# Side-chain changes in a minibinder against MoaE

The target is molybdenum cofactor biosynthesis protein MoaE.

Target sequence: MLVRIQEEPIDYNDLIEKMRNESVGAIVSFLGTVRNTSADIRVSGLEYSSYSEMALRMMGEIAGEAVKRFGITDYAIVHRIGRLGLKEDSVAVCVASPHRREGFRACEFIIDSIKEKVPIWKKDIAENGEEKWRN

Starting binder sequence: SREKIIEAAKQAAASMGAELTVERKDDGVLVLEIENEETGDAFVAYFRAKPSLTEEENDRRLQRLLDVLVEEMRLLIEWRRAQ

The predicted pose of the binder on its target:
Amino acid sequence: MLVRIQEEPIDYNDLIEKMRNESVGAIVSFLGTVRNTSADIRVSGLEYSSYSEMALRMMGEIAGEAVKRFGITDYAIVHRIGRLGLKEDSVAVCVASPHRREGFRACEFIIDSIKEKVPIWKKDIAENGEEKWRN
Amino acid sequence: SREKIIEAAKQAAASMGAELTVERKDDGVLVLEIENEETGDAFVAYFRAKPSLTEEENDRRLQRLLDVLVEEMRLLIEWRRAQ
């Protein structure tokens, strides 16, 4: 079980391979990726920042609730901070479960809870590179 | 007192059967990882000192982050033991 806040690109294949075992019948994942628009403006990238103490604690609590509520057997939650370019993965949520229903429910619950509760901010980097928004 | 803060967190991790590691990157970022080597469970965070803060203020930020890593690992270890 893993919770990680990191600057480097997410190694998605490694996350998935570490979840494989004989009791797992489903691996469900979500990847948040950087699009070329944010808040109706064109961007060349995003910058993520966080209050890492609170973010780590809250992602741990969300993951623990997902285990209790849905009975998943494993999870990995990785969120990037710093500057990201277009198409890069900003967040990965991976869950392992015996069956697909619990996996889908847990994965959705985790990402929805992260977006609602976890103090991770994004700043738009406009295509001209000059203007930065503050949250 | 940064060394004392890190050493205390390493001792707290060891007392629960986990290992805390601190890696210094070339740009001065600290990679903080606590891992239960028996299960592979881990919590990982990056720490970057804020230039606008004093060394003491940045050390308090580091301590809070390490305390969270240790606490979250303890909760996970306790949960696994209760299964």

All structures and effects on binding are computed with a model rather than measured.

## 1. E72Y

E72Y makes the starting design, the initial template, a much poorer predicted binder. In the binder's second helix, E72 lies against target R57, whereas the tyrosine variant cannot be placed reliably on the target. A bulky, neutral ring may be a poor substitute for an acid beside this arginine.

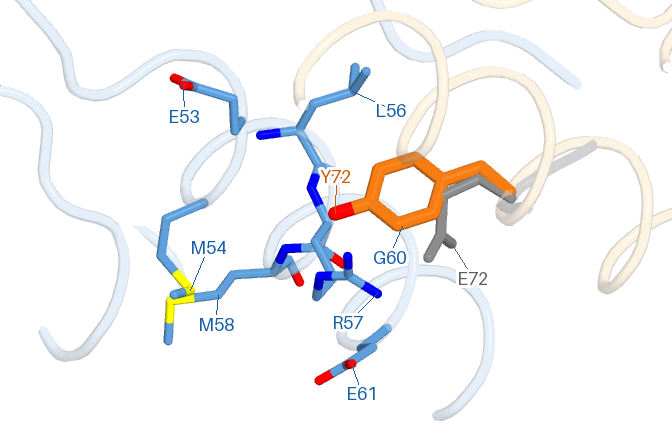
E72Y overlaid on the template's pose, with the old side chain gray, the new one orange and target residues, including L56, R57 and G60, blue. In every panel, a dashed line is a polar contact in that particular model; the text counts only contacts that most of the models share.

## 2. D41Y+V44I+Y46H

With D41Y+V44I+Y46H, computed binding goes down sharply. All three sit in the binder's third strand, where D41 hydrogen-bonds to the backbone of target M1, V44 pairs with the backbone of target V3 and I5, and Y46 hydrogen-bonds to target E8. The variant has no dependable pose, and no single change can be blamed.

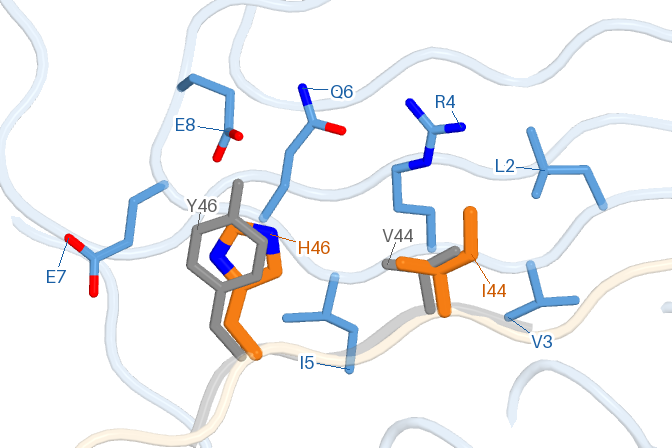
V44I and Y46H beside target residues L2 to E8.

## 3. F43I

F43I leaves predicted binding about the same and is not adopted. This third-strand side chain trades contact with target V3 for target L56, while binder L69 and L76 lose touch with target L56 and M1, respectively. An aromatic ring appears dispensable here.

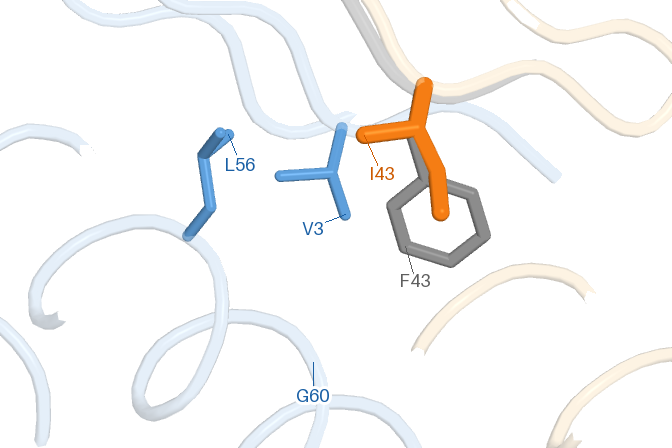
F43I with target V3, L56 and G60.

## 4. K25W+V44A+Y46L

K25W+V44A+Y46L is expected to reduce affinity greatly. The changes remove the groups through which K25, in the binder's first strand, and Y46 make polar contacts with target E8, and shorten the side chain resting on target R4. These losses may add up, but no reliable complex emerges to show it.

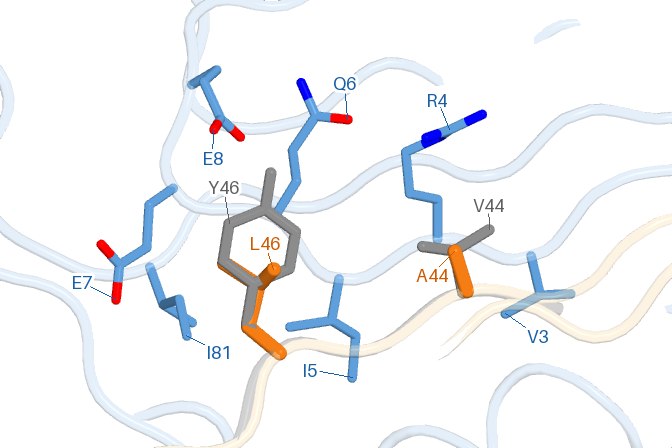
Y46L and V44A overlaid on the template's pose, along target V3 to E8.

## 5. F43H+R64P+E72P

The modelled interface deteriorates severely with F43H+R64P+E72P. In the template these positions meet target V3, E53 and R57, respectively; the variant's placement is uncertain. Prolines lack the backbone hydrogen needed for helical bonding and probably disrupt the second helix, while histidine brings polarity to a hydrophobic site.

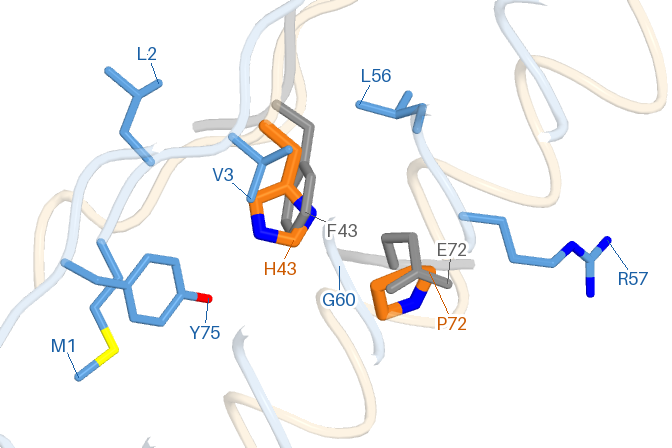
F43H and E72P with target residues including V3, L56 and R57.

## 6. F43R+R64Q+L65R

F43R+R64Q+L65R gives a far poorer predicted binder, with no trustworthy pose. Glutamine cannot keep the salt bridge from binder R64 to target E53. The new arginines replace hydrophobic residues lying against target V3, S52 and E53, where burying their charges could be costly.

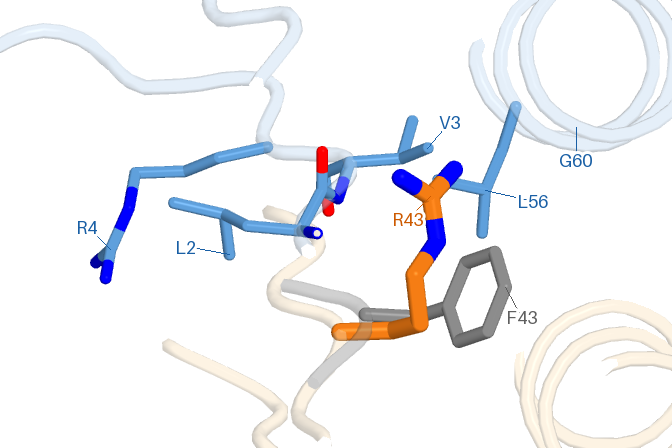
F43R superimposed on the template's pose, near target V3, L56 and G60.

## 7. V68A

V68A is predicted to strengthen binding, and the variant becomes the template. Alanine in the second helix still touches target E53 and R57 but no longer reaches L56. Elsewhere, binder Y46 gains a backbone hydrogen bond with target I5, and binder D41 stops packing against target M1. The smaller residue may let the strands pair more fully in this background.

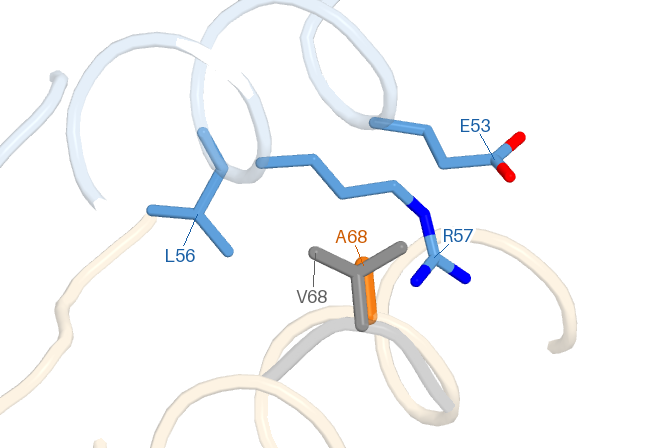
V68A with target E53, L56 and R57.

## 8. L76M

Computed binding goes down with L76M, so the template keeps leucine. Both side chains reach from the second helix to target M1, and the contacts do not explain the difference.

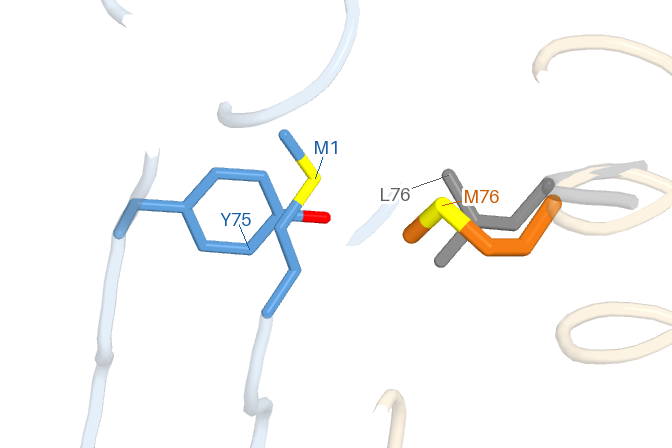
L76M with target M1 and Y75.

## 9. A42I+A45I+L69I

A42I+A45I+L69I is predicted to weaken binding greatly. In the third strand, I42 keeps its backbone bonds to target M1 and V3 and adds contact with L2, while I45 presses against target I5 and S52, where alanine only grazed I5. Binder I69 meets target L56 as leucine did. Despite the added contact, the branched side chains may crowd the paired strands.

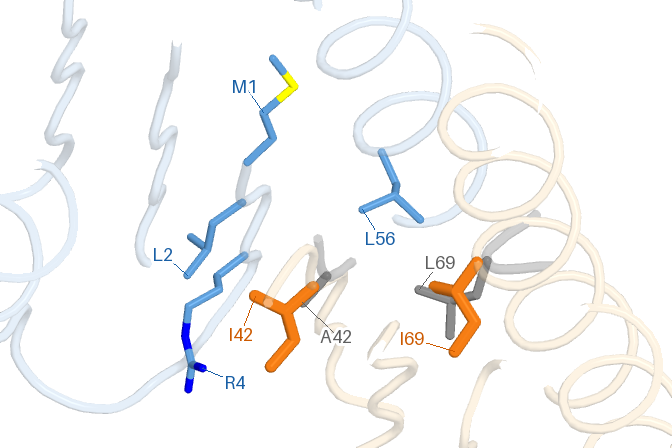
A42I and L69I with target M1, L2, R4 and L56.

## 10. D41E+F43L+R48L

D41E+F43L+R48L yields a much poorer predicted binder that cannot be positioned with confidence. Leucine at binder loop position 48 forfeits the salt bridge to target E7, a plausible cost. The other changes alter residues touching target M1, V3 and L56 and may also contribute.

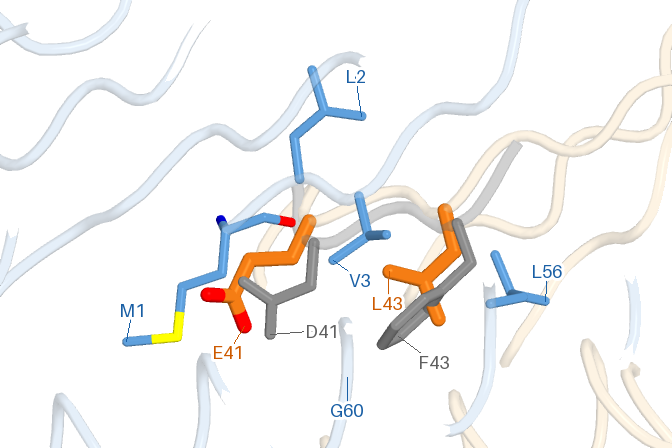
F43L and D41E overlaid on the template's pose, near target M1, V3 and L56.

## 11. D41V+R48Q+D67N

With D41V+R48Q+D67N, expected affinity falls steeply, and the pose is unresolved. Valine has no side-chain group to bond with the backbone of target M1, and glutamine lacks the charge to pair with target E7. Binder D67, in the second helix, only brushes target R57 and seems a less likely cause.

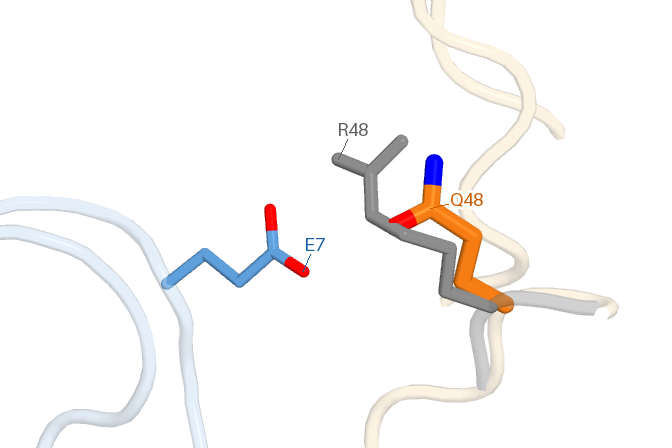
R48Q superimposed on the template's pose, beside target E7.

## 12. Y46D+L76M+W79L

The modelled interface improves with Y46D+L76M+W79L, and all three changes join V68A in the template. Binder D46 gives up tyrosine's contacts with target E8 but keeps the backbone pairing with I5 and hydrogen-bonds to the backbone of E7. In the second helix, M76 reaches target Y75 as well as M1, and L79 reaches target K68 as well as V67.

L76M alone is unfavorable in trial 8, so either its effect depends on its neighbors or the other changes outweigh it.

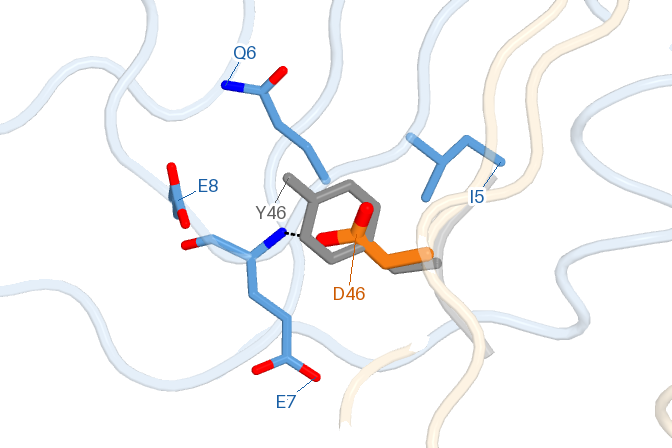
Y46D with target I5, Q6, E7 and E8.

## 13. A42F+E71D+E72D

A42F+E71D+E72D sends computed binding far down. Binder F42 adds contact with target L2 and binder D71 forms a salt bridge with target R57, but the shorter D72 hardly reaches that arginine. Target M1 gains a backbone bond to binder G40 while losing its hydrogen bond to D41 and its contact with M76. Rearrangement around M1, or lost reach at binder position 72, may outweigh the gains.

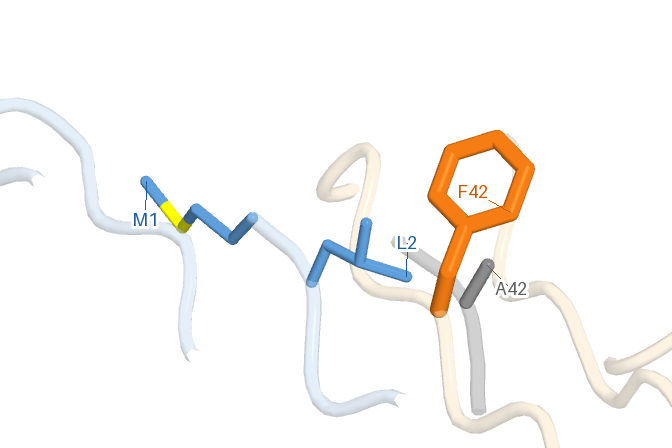
A42F with target M1 and L2.

## 14. F43W+R48L+E72K

F43W+R48L+E72K is expected to weaken binding drastically, and no credible complex results. The changes enlarge the side chain facing target V3, remove the salt bridge to target E7 and put a positive charge near target R57. Crowding, lost attraction and repulsion could each play a part.

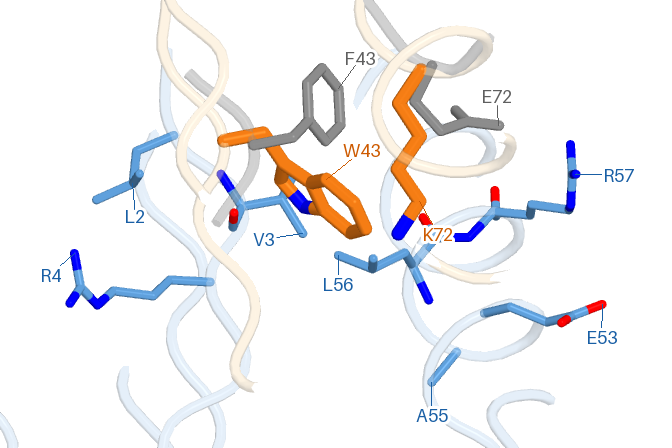
E72K and F43W overlaid on the template's pose, near target V3, L56 and R57.

## 15. A68E

The modelled interface deteriorates with A68E. Glutamate retains alanine's contacts with target E53 and R57 and adds a salt bridge to the latter. That pairing may not repay the cost of partly burying an acid close to target E53.

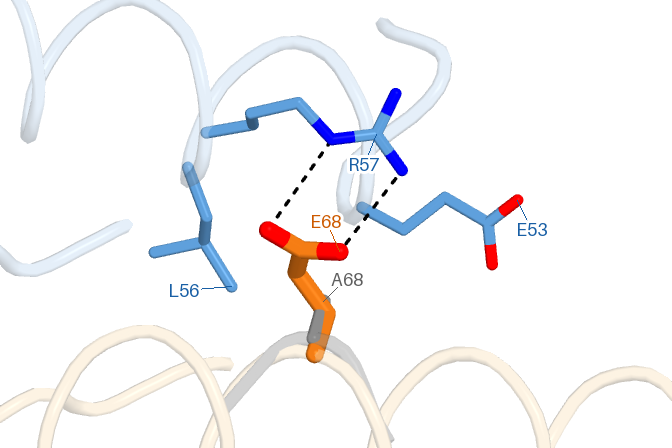
A68E with target E53, L56 and R57.

## 16. K25R+F43I+A68V

K25R+F43I+A68V is expected to enhance affinity and is carried into the template. Binder R25 preserves the salt bridge with target E8 and also lies against it. I43 only skims target V3 and L56, while the restored V68 regains target L56 as binder L69 loses it.

F43I is neutral in trial 3 and valine trails alanine in trial 7, which makes K25R a plausible contributor. The background has changed, however, and no variant isolates it.

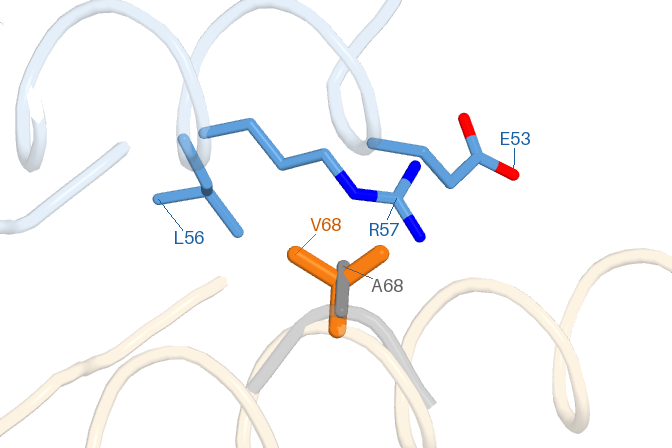
A68V with target E53, L56 and R57.

## 17. A49P

Computed binding is essentially unchanged by A49P, and the template keeps alanine. Neither residue at this binder loop position makes lasting contact with the target, which fits the outcome.

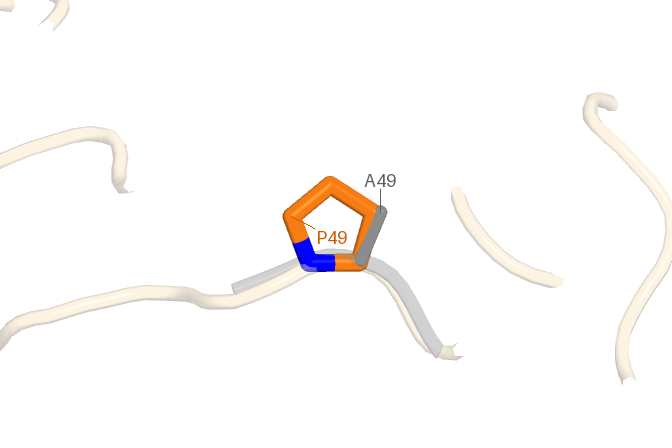
A49P, with no target residue near enough to be drawn.

## Final design and interface preferences

The best design comes from trial 16 and is a far better predicted binder than the start. It carries K25R+F43I+Y46D+L76M+W79L, with position 68 back at valine.

Final sequence: SREKIIEAAKQAAASMGAELTVERRDDGVLVLEIENEETGDAIVADFRAKPSLTEEENDRRLQRLLDVLVEEMRLMIELRRAQ

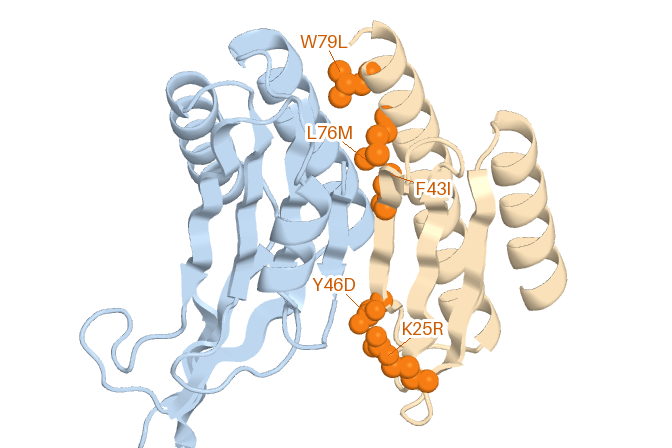
The final complex, with the target pale blue, the binder pale orange and side chains that differ from the start as orange spheres.

The predictions favor a binder strand whose positions 42, 44 and 46 pair with the backbone of target M1, V3 and I5. The preferred strand has alanine at 42 and 45, valine at 44 against target R4, and aspartates at 41 and 46 that hydrogen-bond to the target backbone. Position 43 accepts phenylalanine or isoleucine. Nearby, basic residues at binder positions 25 and 48 complement target E8 and E7.

Along the second helix, the favored pattern sets binder R64 and L65 against target E53, alanine or valine at 68 depending on context, and glutamates at 71 and 72 beside target R57. Hydrophobic binder residues 76 and 79 cover target M1 and V67. In the final model, binder R80 also forms a salt bridge with target D74, and binder Q83 bonds to the backbone of target I72 and T73.

The predictions argue directly against tyrosine at binder position 72 and glutamate at 68. From combined changes only, they also disfavor bulky residues at 42, prolines in the second helix, and replacing D41, R48 or R64. An added contact or salt bridge does not by itself make a better predicted binder.